Variants of a minibinder against a GHMP kinase C-terminal domain-containing protein

The target was a GHMP kinase C-terminal domain-containing protein from unclassified Candidatus Rokubacteria.

Target sequence: MAVPPETDVKALKRRVAPRLLAIDGVTGLGTPGGVLVVYLENDSAVLRREVDAALRAEGVPETHVVVTGEFKAQ

Starting binder sequence: MSKSRRVRLQGDNVGVELEVYKDKLINRSNGYEAYPEDPNGILTPPDEDDPDNYIFLKLSPEAARKLRRILKSL

Co-folded model of the target and the binder:
Amino acid sequence: MAVPPETDVKALKRRVAPRLLAIDGVTGLGTPGGVLVVYLENDSAVLRREVDAALRAEGVPETHVVVTGEFKAQ
Amino acid sequence: MSKSRRVRLQGDNVGVELEVYKDKLINRSNGYEAYPEDPNGILTPPDEDDPDNYIFLKLSPEAARKLRRILKSL
């Protein structure tokens, strides 16, 4: 059965986080404005395809990304 | 009076400034409190008025070790 439409985007974020955060190049996850956003280290076509495939595997129809670079402590 | 340390988590063109106490993190960029609960990331609230809507940030291993070292010293 396909995953029903997610009415709680925070629950969706928590559900998909293990898969998405395991991708090399993903720097974070958030839900600004109620939209699931994947934060990326760089603007890479390979990375975007991996993120898109992971979200499709989780039943998420749209991919929203923001490029942040790697977060380093200063 | 509680002791604290400041740490900046820096991406390419965006950063989050944290004030680190023994029992909490304060996101000084937006004033929200956050808690490190995920070994692969740190939770910070978004800029919106939803204290339950934390974002996951994946730190470099070096940044994660630095943050843990700071928490241990307090």
């Amino acid at each position: 059965m396909a995953v029903p439409p997610e009415t709680d985007v925070k629950a969706l974020k928590r559900r998909v986080a293990p898969r998405l955060l395991a991708i090399d190049g993903v720097t974070g996850l958030g839900t600004p404005g109620g939209v699931l956003v994947v934060y990326l280290e760089n603007d890479s076509a390979v990375l975007r395809r991996e993120v898109d495939a992971a979200l499709r595997a989780e039943g998420v129809p749209e991919t929203h990304v923001v490029v942040t670079g790697e977060f380093k402590a200063q | 009076m509680s002791k604290s340390r400041r740490v900046r988590l820096q991406g390419d063109n965006v950063g989050v400034e944290l004030e680190v106490y023994k029992d909490k993190l304060i996101n000084r960029s937006n004033g929200y409190e956050a808690y490190p609960e995920d070994p692969n990331g740190i939770l910070t609230p978004p800029d919106e008025d939803d204290p339950d809507n934390y974002i996951f940030l994946k730190l470099s291993p070096e940044a994660a070790r630095k943050l843990r070292r700071i928490l241990k010293s307090l």

Every structure and every effect on binding described here was predicted by computer, not measured.

The first variant carried Q10F, in the binder's first strand, and it underperformed the starting design in silico. Q10 had made a main-chain hydrogen bond with target K72 and rested against target Q74. With phenylalanine there, the binder could not be placed reliably on the target. A bulky ring may have suited that polar neighbor less well than glutamine did. The starting design remained the current lead.

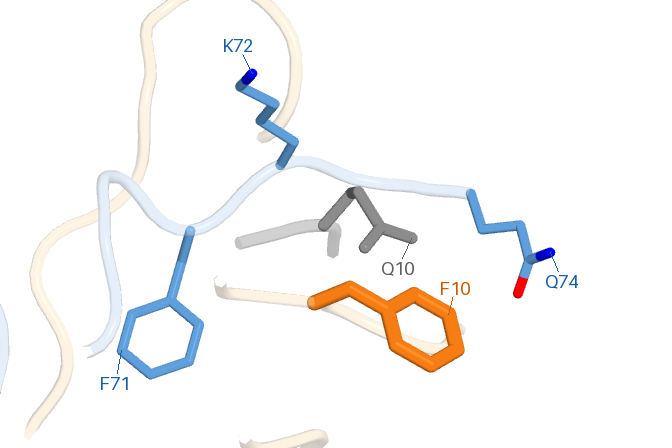
Binder edit Q10F near target F71, K72 and Q74, with the old side chain in gray, the new one in orange and target residues in blue. The close-ups each come from a single predicted structure, whose polar contacts are dashed; a bond that most other predictions lack is treated as absent in the text.

V7S, on the same strand, was computed to be unfavorable. The valine had only grazed target A73, yet the serine variant had no dependable binding mode. So slight a contact hardly explained the result. Valine favors a strand conformation more than serine does, so the edit may have loosened the strand itself.

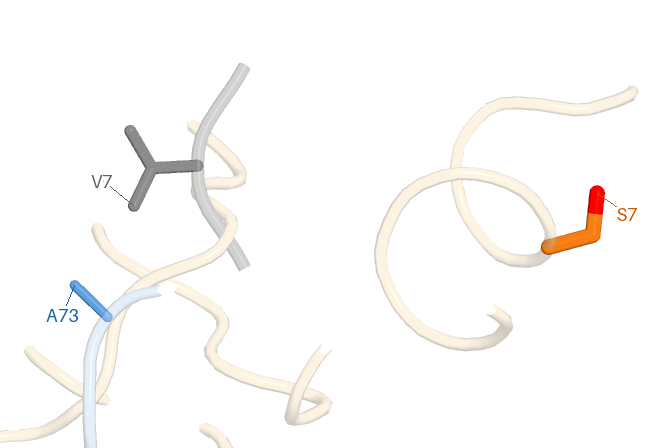
V7S beside target A73, with the variant superposed on the earlier design's pose.

With A63M, in its helix, the binder underperformed the current lead in silico. A63 had sat against target K72 and A73, and the modelled complex became uncertain once it was replaced. The helix probably approached the target too closely here to accommodate a long methionine.

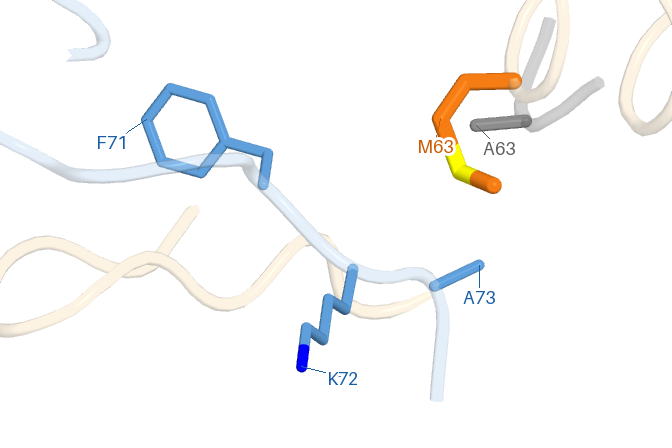
A63M with target F71, K72 and A73.

L57E, in the binder's sixth strand, was computed to be strongly unfavorable. The leucine had lain against target F71, whereas the glutamate variant found no convincing position on the target. The likely cost was twofold: a hydrophobic contact was removed, and a charge was put beside an aromatic ring that could do little to replace its water.

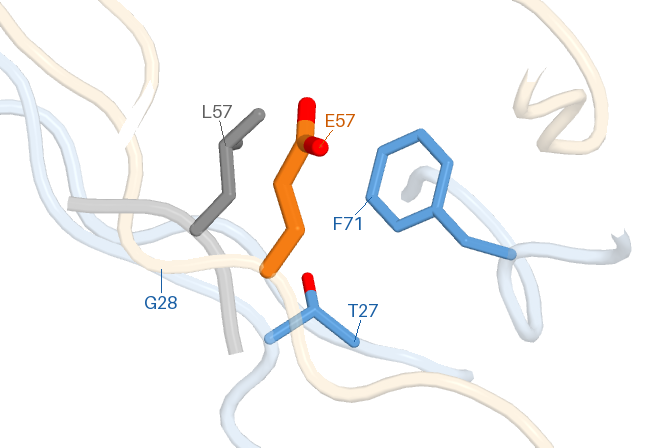
L57E alongside target T27, G28 and F71.

Y54E, also in the sixth strand, came out about level with the current lead in silico. The glutamate kept the hydrogen bond from its backbone to target K13, leaned against that lysine and formed salt bridges with target K13 and R14. Elsewhere, binder V14 lost its contact with target F71, and binder N53 lost its hydrogen bonds to target T31. The gains and losses may have cancelled, and the edit was not carried forward.

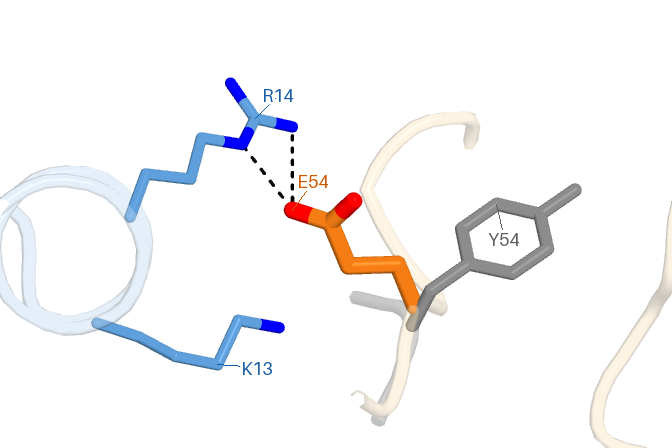
Y54E with target K13 and R14.

The variant with L9R, in the first strand, underperformed by a wide margin in silico. L9 had made a nonpolar contact with target A73, between binder R8 and Q10, whose backbones paired with the target's last strand. Arginine left the binder's placement unresolved. A long, charged side chain probably fitted poorly in the middle of that pairing.

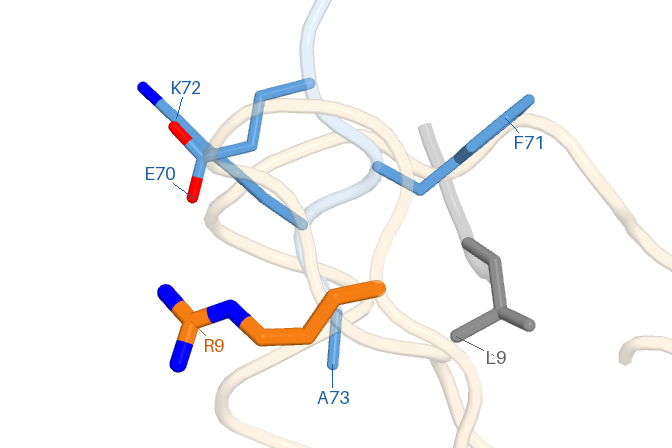
L9R overlaid on the earlier design's pose, with target E70, F71, K72 and A73.

L71V, near the end of the binder's helix, was computed to be roughly neutral. Neither leucine nor valine made a lasting contact with the target, consistent with a conservative swap away from the interface. The current lead kept its leucine.

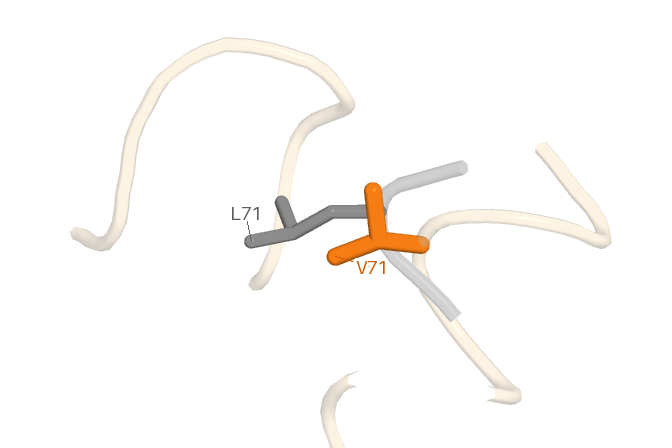
Binder edit L71V, with no target residue near enough to be drawn.

D12G, in the loop after the first strand, made little difference in silico. The aspartate had touched target T68 and G69 and shared a main-chain hydrogen bond with T68. Glycine kept that bond but gave up the packing, and binder N53 lost its hydrogen bonds to target T31. The aspartate side chain thus seemed dispensable, at least when glycine took its place. The edit was not retained.

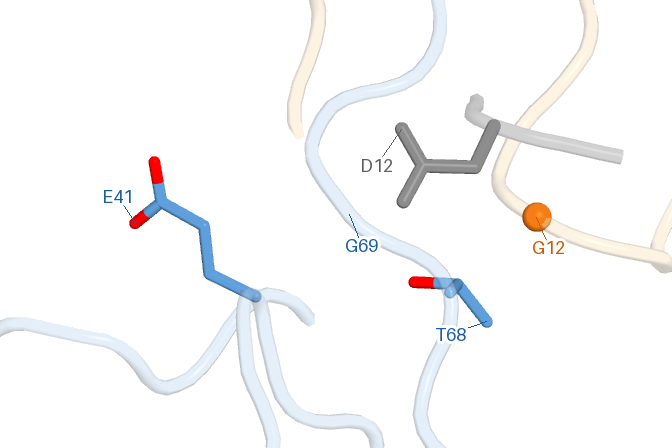
D12G near target E41, T68 and G69.

Q10G was computed to be unfavorable relative to the current lead. It removed the side chain that had rested against target Q74, and no well-defined complex emerged. Glycine could in principle still bond to the backbone of target K72, but its flexibility tends to destabilize strands. Together with Q10F, this suggested that glutamine offered a useful mix of strand support and polar contact.

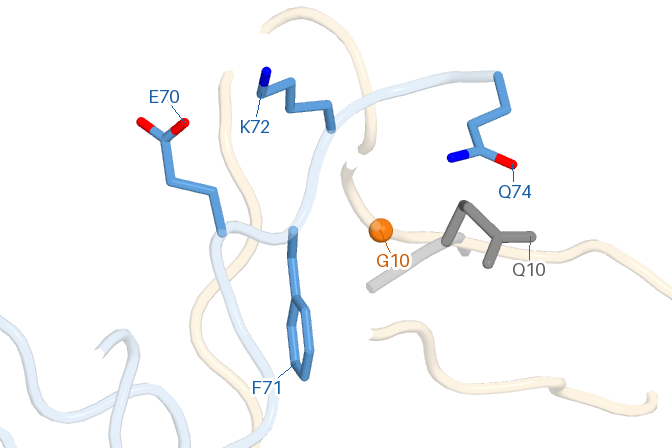
Q10G with target E70, F71, K72 and Q74.

In the binder's second strand, V16Q underperformed in silico. The valine had no persistent contact with the target, so the interface did not explain why the glutamine variant docked so uncertainly. One possibility was that a polar side chain disturbed the binder's own hydrophobic packing.

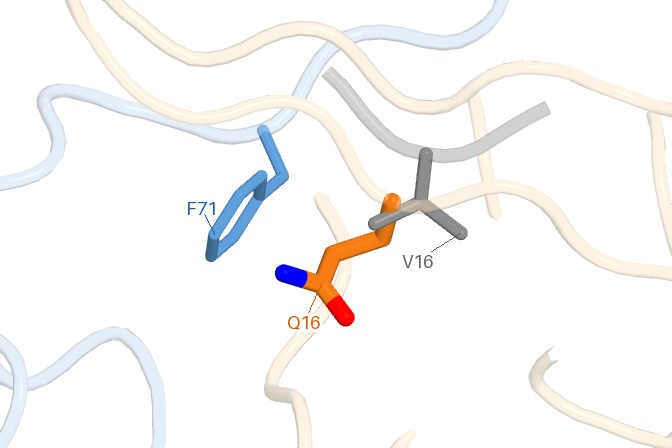
V16Q shown with target F71.

G11Y, in the loop just past the first strand, was computed to be highly unfavorable. The glycine had only brushed target T68, E70 and F71, and with tyrosine the model gave no trustworthy arrangement of the two chains. There may have been no room for a ring so close to the target, or the loop may have needed backbone angles that glycine adopts most easily.

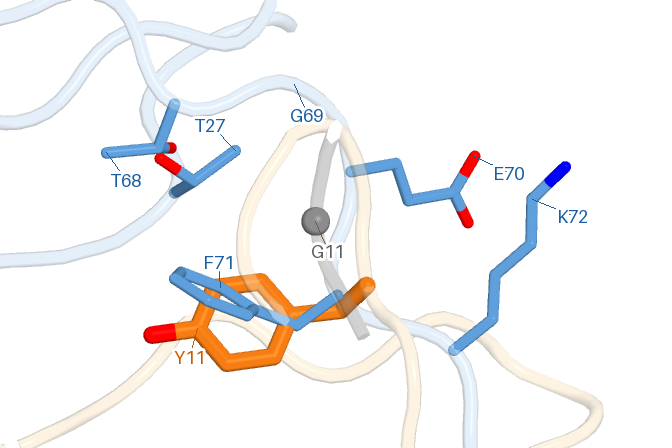
G11Y superposed on the earlier design's pose, with target T27 and the stretch from T68 to K72.

Next came L9E, which underperformed the current lead in silico. A carboxylate replaced the hydrocarbon that had met target A73, and the binding mode became unclear. The setback was smaller than with arginine, but the fact that both charges did harm pointed to a need for nonpolar character at this strand position.

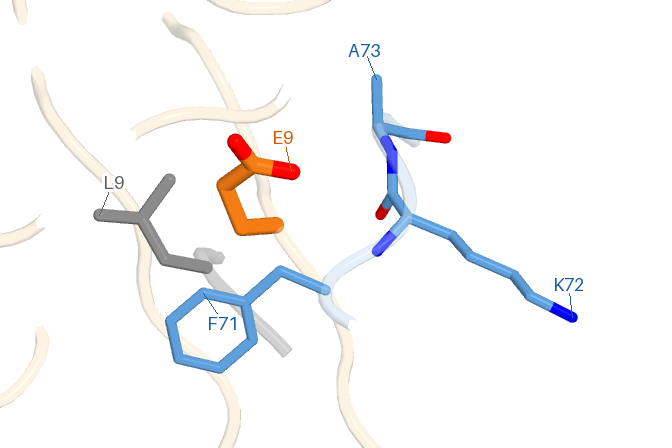
L9E beside target F71, K72 and A73.

The sixth-strand edit K58H was computed to be unfavorable. The lysine had donated hydrogen bonds to the backbone of target L21, I23 and V26, while lying along target T27 and pairing with its main chain. The histidine variant could not be positioned with any certainty. Its shorter, stiffer side chain presumably could not serve that group of carbonyls at the end of a target helix as lysine's ammonium group had.

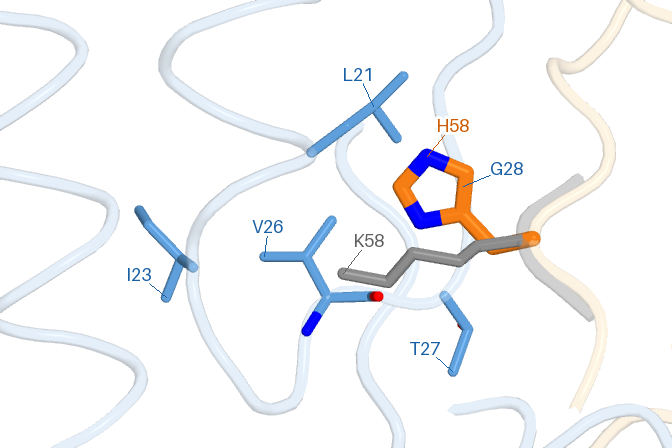
K58H laid over the earlier design's pose, with target L21, I23, V26, T27 and G28.

With L9K, the binder heavily underperformed in silico. In place of the leucine's contact with target A73 there was no reliable interface to inspect. Lysine resembled arginine in doing more damage than glutamate, perhaps because a positive charge was especially unwelcome near target K72, although no modelled contact established this.

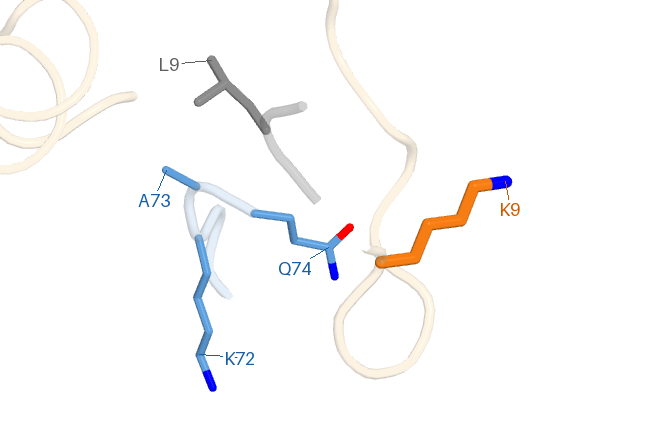
L9K on the earlier design's pose, with target K72, A73 and Q74.

K58L was computed to be unfavorable as well. Leucine offered hydrocarbon for the contact with target T27, but its side chain could not donate hydrogen bonds to the backbone of target L21, I23 and V26, and the complex was poorly defined. Taken with K58H, this implied that the site valued lysine's reach and charged tip.

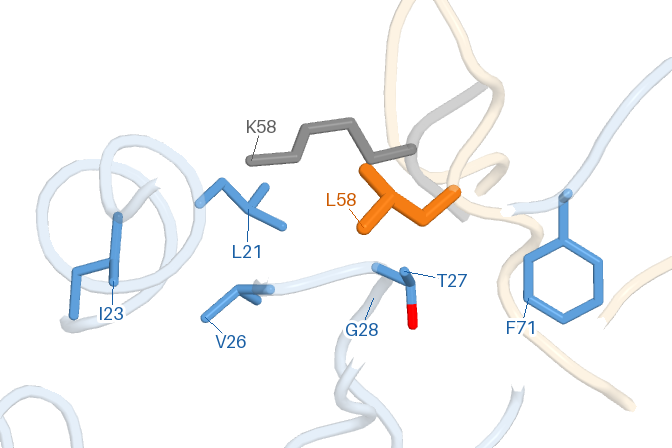
K58L superposed on the earlier design's pose, among target L21, I23, V26, T27, G28 and F71.

The loop edit D12A underperformed the current lead in silico. The aspartate had met target T68 and G69, while the alanine variant settled into no clear position. Lost packing alone could not account for this, since glycine had been tolerated. The loop may have required a turn conformation that is accessible to aspartate and glycine but less comfortable for alanine.

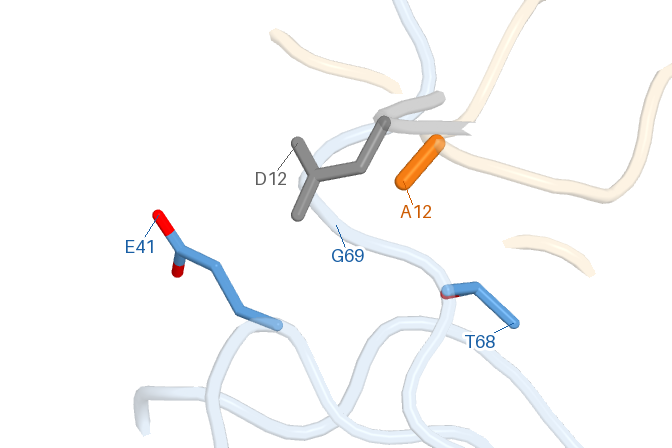
D12A near target E41, T68 and G69.

P45I, in the binder's fifth strand, outperformed the current lead by a wide margin in silico. Neither proline nor isoleucine was in sustained contact with the target, and the changes appeared elsewhere. Binder I42 now met target L21, binder L57 reached target Y39, and binder S60 added a hydrogen bond to the backbone of target F71, while binder N53 lost its bond to the backbone of target T31. Proline lacks an amide hydrogen and disrupts sheets, whereas isoleucine favors them, so a more regular strand may have presented the binding face better. This variant became the current lead.

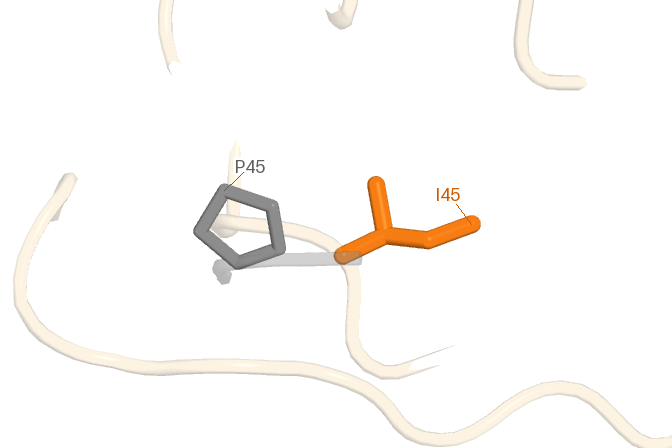
P45I with the old binder superposed on the new pose and no target residue close enough to be drawn.

L9I, made on top of P45I, was computed to be favorable. Where leucine had contacted target A73, isoleucine engaged both A73 and F71, and binder K58 gained a contact with target L21. Unlike the charged replacements, isoleucine kept the position hydrophobic, and its branch close to the backbone probably suited both the strand and the neighboring aromatic ring. The edit was kept.

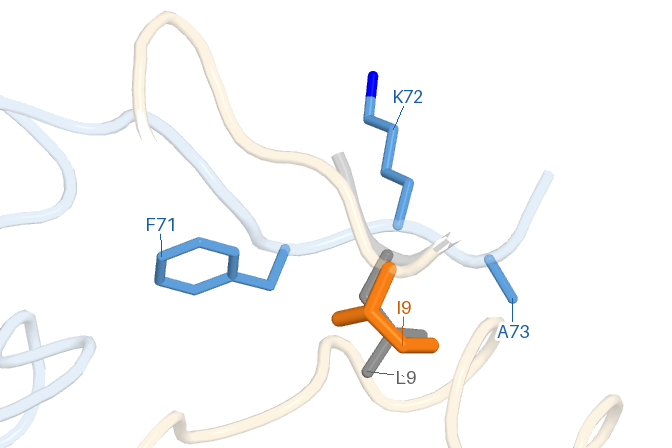
L9I with target F71, K72 and A73.

The best design overall carried P45I and L9I. It far outperformed the starting design in silico, and its interface was predicted with confidence.

Final binder sequence: MSKSRRVRIQGDNVGVELEVYKDKLINRSNGYEAYPEDPNGILTIPDEDDPDNYIFLKLSPEAARKLRRILKSL

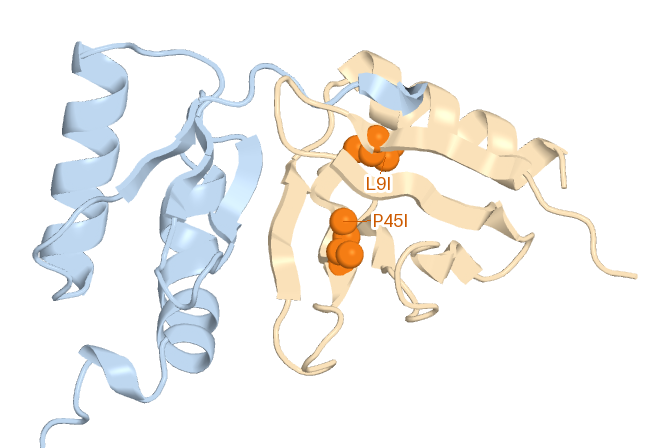
The whole final complex, with the target in pale blue, the binder in pale orange and the side chains that differ from the start as orange spheres.

The predictions favored a binder that paired its backbone with two stretches of the target. Binder R8, Q10 and D12 bonded to target Q74, K72 and T68, with binder S60 joining at target F71, while binder F56 and K58 paired with target L29 and T27. Hydrophobic side chains filled in around these bonds: binder I9, V14 and L57 gathered on target F71, and binder F56 lay against target K13, A17, L21 and L29. Binder D50 also formed a salt bridge with target K10, although adding salt bridges through Y54E had brought no net gain.

On the binder, the preferred side chains were isoleucine at 9, glutamine at 10, a hydrophobic leucine at 57, and lysine at 58 to reach the target's backbone carbonyls. Small residues were favored at 11 and 63, and aspartate or glycine at 12. Strand-forming residues with little or no target contact also appeared to matter, namely valine at 7 and 16 and isoleucine at 45. The predictions argued against charge at 9 or 57, bulk at 11 or 63, alanine at 12, polar replacements at 7 or 16, and proline at 45.